# Substitutions in a nanobody against the toxin HigB-1

The surface of the bacterial toxin HigB-1 covered by this nanobody was built from the toxin's extended N-terminal segment, the short helix and loop that follow it, and one face of a second helix. It offered exposed backbone for hydrogen bonding, along with nonpolar and charged side chains.

Target sequence: MIKSFADKRTAAIFVGYAVRGLPLQMQGRARAKLLAIDAAKRLDDLRVPPGNRLEALHGDRRGQHSIRINDQWRVCFEWRDGEAWHVEVADYH

Starting nanobody: QLQLVESGGGLVQAGGSMRLSCAASRNIDDYGMGWHRQAPGKQRELVAKIVDDATEYADSVKGRFTISRDNTKNTVYLQMNSLKVEDTAVYYCAAVNLRTLRAYWGQGTQVTVSS

Computed backbone of the complex, before any changes:
């Protein structure tokens, strides 16, 4: 269950607003991933499908996890006992 | 802090109609509002959402369900028509504050559709 977003862009994608300056196809995929995070009861639920490539992040994002949108974009988030916090669509180049 | 209270759930026969309400504890003008549902043994899924006057629906409910809001009453509605047994679920109201980026959830209301 998503409890907060890290930025307005991610919140807008989640509620169904198109974000200017981002590809529409990527935004549709991003929203599908946001809905998967929102529906997840356990972090391990997000290991399926395998294309999510669920991983724990390091460095400045230590304590976060991500799932893949495409080769360039991921959804980053903190996981707290069934809750997703500071959910962000992030450029991973 | 925003509180959301769902009401209007209950038992209904297949083919019937039901209207859910979600009362918010404060003004909802700056919120994206939505309904989600969770059937037994399934993951929670989006049903409908509304931001300002823009609406979006899950494919499984298009043409049968209508989301609406009355900001003067701080209330969001889900009109459900042509109900099916597979619509049986706990229905949750959700809100996203578009300024603070916080999300809020109600405790849910049970909808049971009998054949």

All structures and binding effects described here were computed, and none of the nanobodies was made or assayed. Residues are numbered sequentially along each chain, without an antibody numbering scheme.

In the starting model, the nanobody's third complementarity-determining region (CDR3) ran along target residues K3 to K8. CDR2 met target V15, Y17 and R31, while the framework rested against target M1, L35, D38 and A39. Each trial altered the working design, meaning the best nanobody so far, and was compared with it.

## Trial 1: E56→Q

In CDR2, E56 formed a salt bridge with target R31. With glutamine in its place, predicted affinity decreased sharply, and the variant could not be placed reliably on the toxin. Glutamine is about the size of glutamate but neutral, which suggests that the charge mattered.

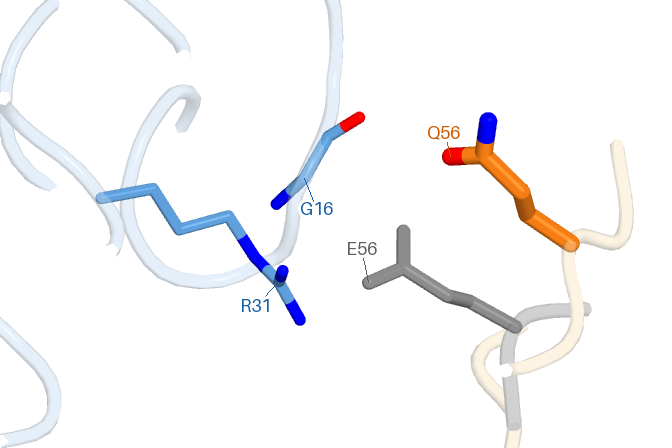
E56→Q is shown near target G16 and R31, with the old side chain in gray, the new one in orange and target residues in blue. Only one of the repeated predictions is pictured each time, with dashes for its possible hydrogen bonds; some don't hold up in repeat predictions, and the text doesn't count them.

## Trial 2: G32→S

Serine replaced G32, a CDR1 residue that only grazed target V15. The variant scored above the starting nanobody and became the working design.

S32 made equally little contact, but the interface shifted elsewhere. Binder R44 gained a salt bridge with target D38, and binder L98 settled against target A11 and Y17. Binder V51 lost its contact with target V15, as did binder V96 with target F5. Serine is less flexible than glycine and may have acted indirectly, by changing how the loops sat.

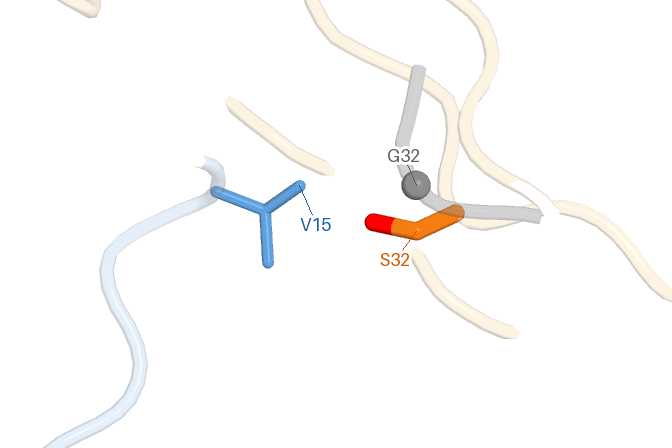
G32→S is shown beside target V15.

## Trial 3: A103→E

The backbone of A103, in CDR3, was hydrogen-bonded to that of target K3. Glutamate here was predicted to be severely damaging and yielded no dependable model of the complex. Backbone pairing holds two chains close together, so there may have been too little room for a long, charged side chain.

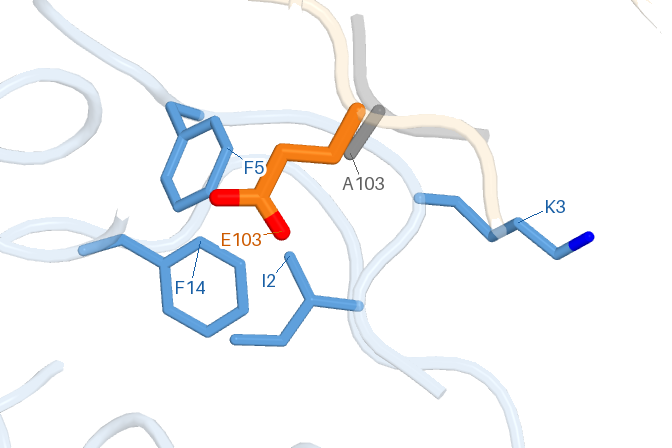
A103→E is overlaid on the earlier design's pose, near target I2, K3, F5 and F14.

## Trial 4: L98→P + L101→F + A103→S

All three substitutions fell in CDR3. L98 lay against target A11 and Y17, and A103 paired with the backbone of target K3. L101 paired with the backbone of target F5 and contacted target F5, D7 and K8.

The combination scored far below the working design, and its binding mode was uncertain. Proline restricts the backbone and phenylalanine adds bulk, but this trial could not assign the loss to any one change.

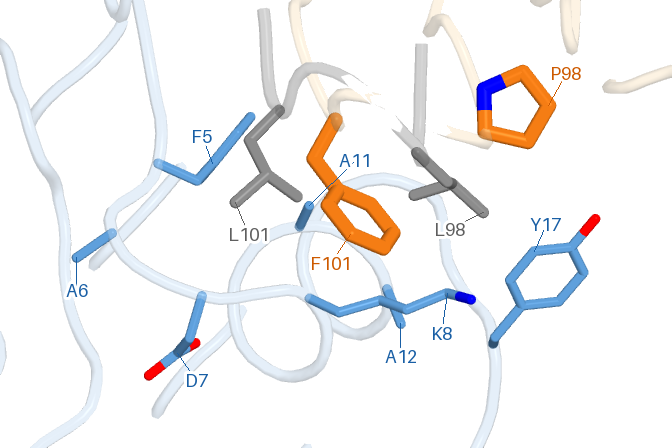
L98→P + L101→F are overlaid on the earlier design's pose, near target F5, K8, A11 and Y17.

## Trial 5: A103→S

Serine alone replaced A103, the backbone partner of target K3. Predicted affinity decreased greatly, and no reliable complex emerged. In this sequence background, the substitution was therefore enough to cause a large loss. The contacts did not explain why so small a change had that effect.

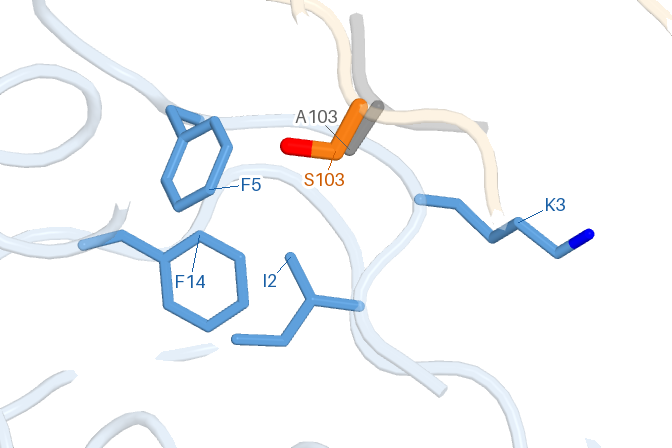
A103→S is overlaid on the earlier design's pose, beside target I2, K3, F5 and F14.

## Trial 6: L101→R

Arginine replaced L101, which rested on target F5, D7 and K8. The variant underperformed the working design in silico. R101 nevertheless kept those contacts and the backbone pairing, and it also reached target A6 and hydrogen-bonded to its backbone. The cost of partly burying a charge near target K8 may have outweighed the added contacts.

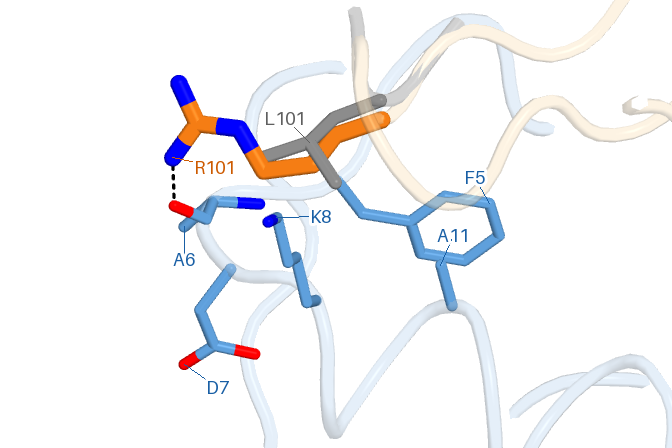
L101→R is shown with target F5, A6, D7, K8 and A11.

## Trial 7: S32→E + K49→M + R102→Y

S32 in CDR1 brushed target V15, and K49 in CDR2 made only glancing contact with target V15, G16 and Y17. R102 in CDR3 lay against target S4 and W85 and hydrogen-bonded to the backbone of target K3.

Predicted affinity increased greatly, and all three substitutions entered the working design. E32 and M49 both packed against target V15, while Y102 kept the contacts with target S4 and W85 without the hydrogen bond. Better coverage of the valine, an aromatic partner for the tryptophan and reduced positive charge were all plausible contributors, but their effects were not separated.

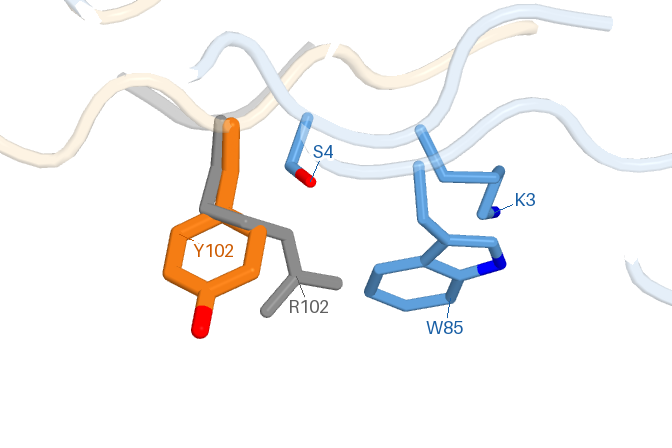
R102→Y is shown with target K3, S4 and W85.

## Trial 8: M49→D + D52→T + A103→V

In CDR2, M49 covered target V15 and D52 hydrogen-bonded to target Y17, while A103 in CDR3 paired with target K3. Changing all three was predicted to be highly damaging, and the nanobody's placement became uncertain. A charge beside the nonpolar valine, a disrupted hydrogen bond or crowding by a branched residue at 103 could each have contributed.

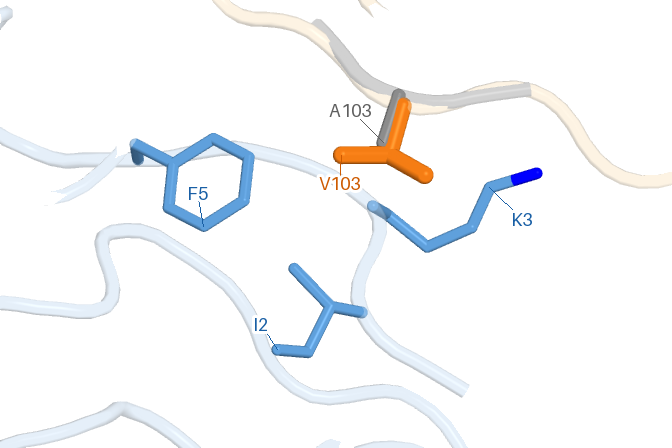
A103→V is overlaid on the earlier design's pose, near target I2, K3 and F5.

## Trial 9: E32→I

Isoleucine replaced E32, the CDR1 residue lying against target V15. The variant scored far below the working design.

I32 still touched the valine, and binder H36 gained a contact with target F14. However, binder V51 and D52 lost their interactions with target Y17, and binder E56 lost its salt bridge to target R31. The penalty probably came from this disturbance of CDR2, even though isoleucine is a reasonable partner for valine.

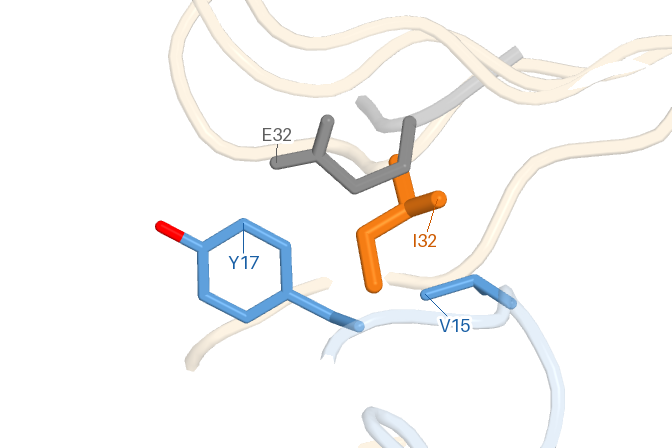
E32→I is shown with target V15 and Y17.

## Trial 10: A103→S

A103 still paired with the backbone of target K3, and serine was now introduced alongside E32, M49 and Y102. The substitution was predicted to be advantageous and was carried forward.

S103 preserved the pairing and added a hydrogen bond to the backbone of target I2, a likely source of the gain. The same substitution had scored very poorly in trial 5, so its effect depended on one or more of the changes from trial 7. Those may have positioned the loop so that the hydroxyl could find a partner.

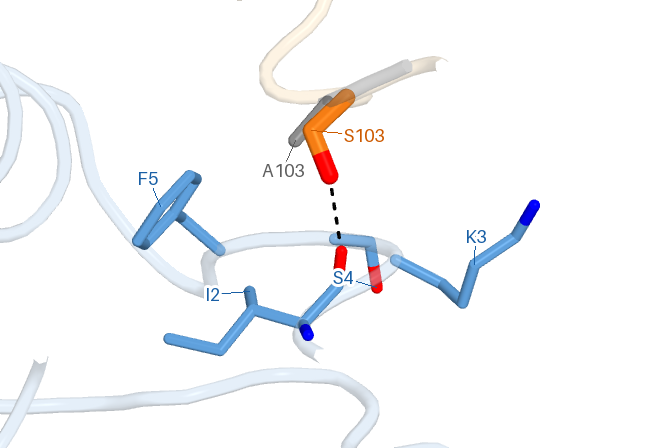
A103→S is shown with target I2, K3, S4 and F5.

## Trial 11: E56→P + L98→F + S103→R

E56 formed the salt bridge to target R31, L98 contacted target A11, V15 and Y17, and S103 bonded to the backbone of target I2 and K3. The triple variant underperformed by a wide margin in silico, leaving no trustworthy contacts to examine. It removed a charge pair and enlarged two interface side chains, and any of these changes might have been responsible.

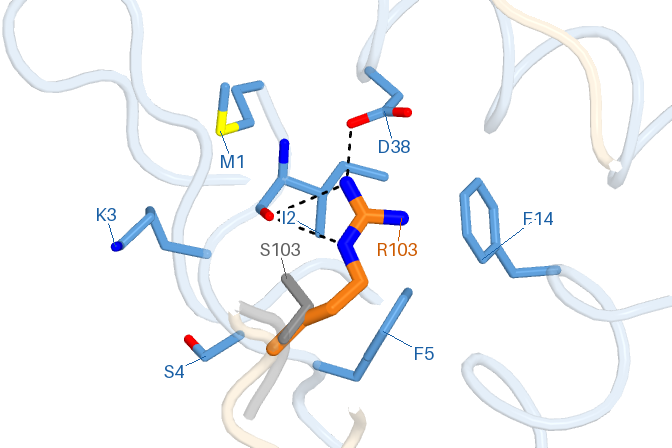
S103→R is shown with target M1 to F5, F14 and D38.

## Trial 12: L101→D

Aspartate replaced L101, which paired with target F5 and also lay against target D7 and K8. Predicted affinity decreased steeply, and the bound arrangement was unresolved. A short carboxylate side chain probably could not replace leucine's nonpolar surface, and target D7 may have repelled it.

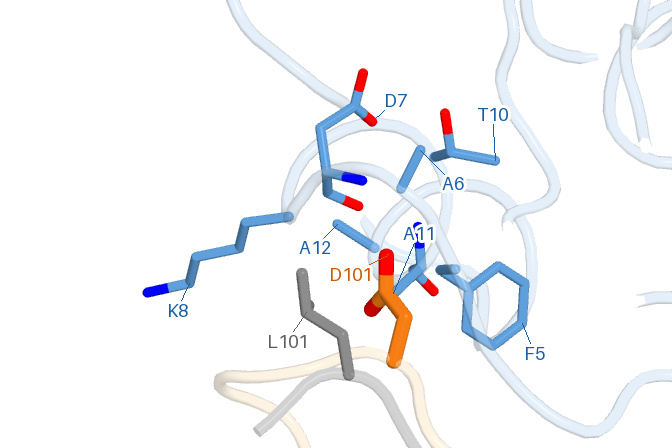
L101→D is overlaid on the earlier design's pose, near target F5, D7, K8 and A11.

## Trial 13: V96→L

V96 in CDR3 sat against the hydrophobic cluster of target F5, F14 and V15. Leucine at this position scored far below valine. Although larger, L96 touched only F5 of that cluster. Valine's compact shape apparently suited the site in a way that greater hydrophobicity could not replace.

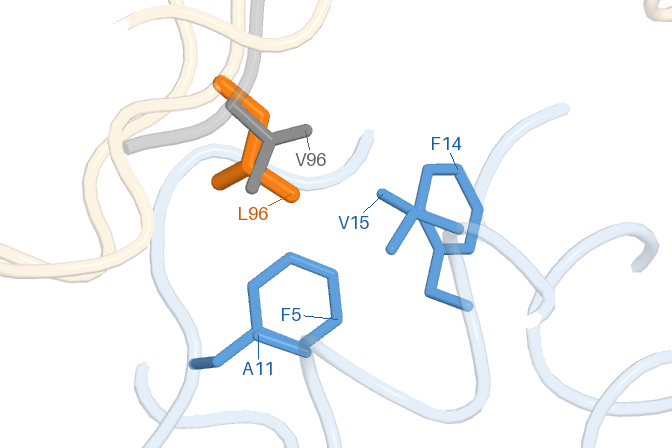
V96→L is shown with target F5, A11, F14 and V15.

## Trial 14: L98→I

L98, which touched target A11, V15 and Y17, was exchanged for its isomer isoleucine. Predicted affinity decreased. I98 retained target A11 and Y17 but contacted K8 in place of V15. Moving the branch point toward the backbone seems to have traded a useful nonpolar contact for a poorer one.

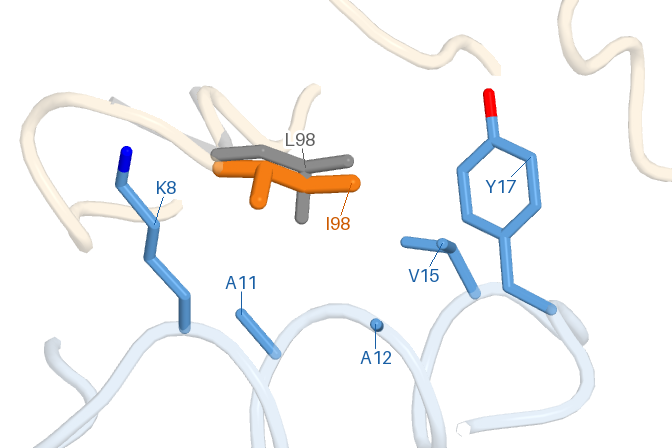
L98→I is shown with target K8, A11, A12, V15 and Y17.

## Trial 15: L101→S

Serine took the place of L101 against target F5, D7 and K8. The change was predicted to be strongly damaging. S101 kept its backbone bond and contact with target F5 but no longer reached D7 or K8. Backbone pairing thus appeared to supply only part of this position's contribution, with side-chain packing also needed.

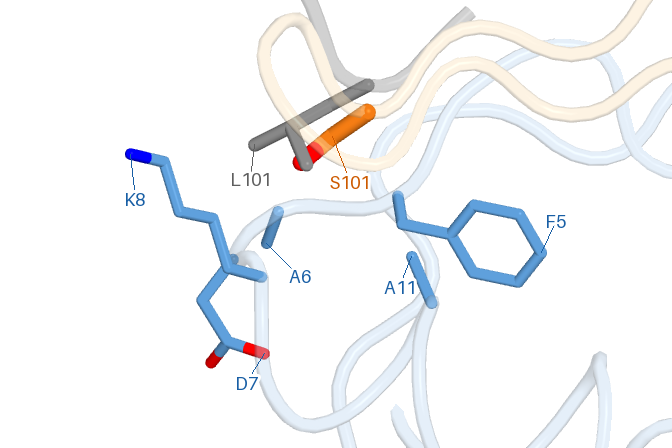
L101→S is shown beside target F5, A6, D7, K8 and A11.

## Trial 16: L101→F

Phenylalanine, now as a single substitution, replaced the same leucine beside target F5, D7 and K8. The variant scored far below the working design and could not be positioned with confidence. Since both residues are nonpolar, the size or rigidity of the ring was the likely difficulty.

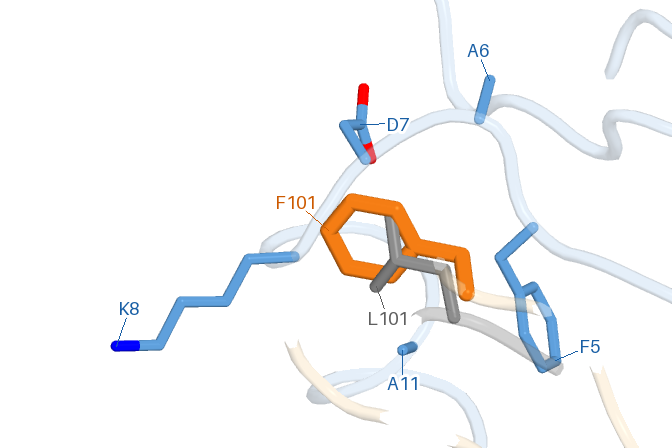
L101→F is shown near target F5, A6, D7, K8 and A11.

## Trial 17: V51→L + L101→H + Y102→T

V51 in CDR2 contacted target V15 and Y17. In CDR3, L101 lay along target F5, D7 and K8, and Y102 met target S4 and W85.

Together the substitutions greatly decreased predicted affinity, and no convincing complex was obtained. A poor fit of histidine would agree with the other results at 101, but the accompanying changes prevented a firm attribution.

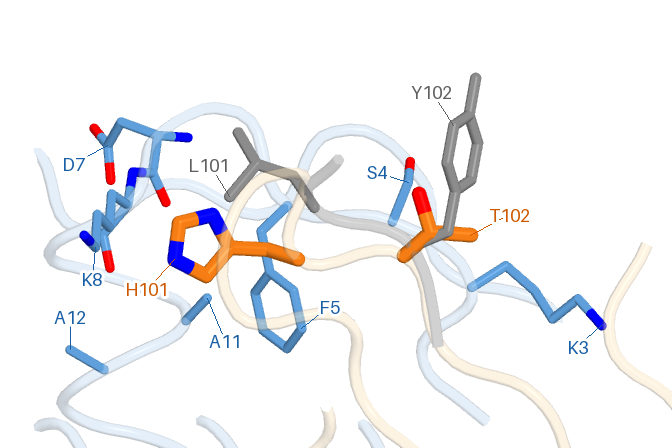
L101→H + Y102→T are overlaid on the earlier design's pose, near target S4, F5, D7 and K8.

## The final design: G32→E + K49→M + R102→Y + A103→S

The working design from trial 10 was the best overall. It scored far above the starting nanobody, and its interface was predicted with confidence.

Final nanobody: QLQLVESGGGLVQAGGSMRLSCAASRNIDDYEMGWHRQAPGKQRELVAMIVDDATEYADSVKGRFTISRDNTKNTVYLQMNSLKVEDTAVYYCAAVNLRTLYSYWGQGTQVTVSS

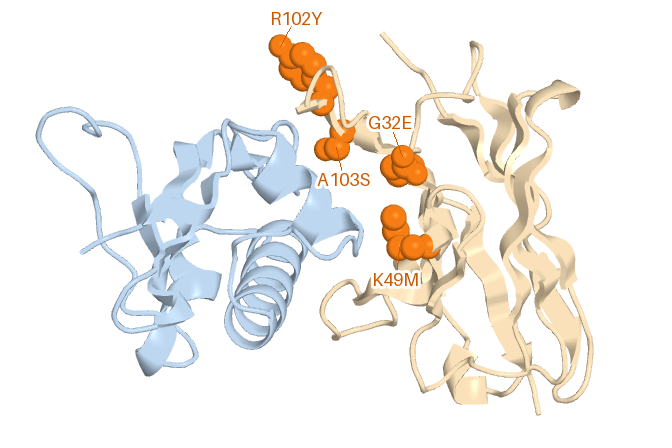
The whole final complex is shown with the target in pale blue, the nanobody in pale orange and the side chains that differ from the start as orange spheres.

## What the predictions favored against HigB-1

The predictions favored a CDR3 that paired with the toxin's N-terminal backbone through binder positions 101 and 103. Leucine outperformed every alternative tried at 101. Position 103 suited a small residue, with serine preferred to alanine only in the background containing E32, M49 and Y102. Between these positions, Y102 lay against target S4 and W85.

The target patch of F5, A11, F14, V15 and Y17 favored closely fitted aliphatic side chains, especially binder V96 and L98, with E32, M49 and V51 also gathered around target V15. Nearby, the models favored an acidic residue at binder position 56 opposite target R31 and retained the hydrogen bond from binder D52 to target Y17. Framework residues Q43, R44 and W105 covered target M1, D38 and A39, although they were never varied.

The predictions argued against neutralizing binder E56, placing isoleucine at 32 or a long charged residue at 103, and making 101 small, charged or aromatic. At 96 and 98 even conservative exchanges lowered predicted affinity, suggesting that this surface called for nonpolar side chains of a particular shape.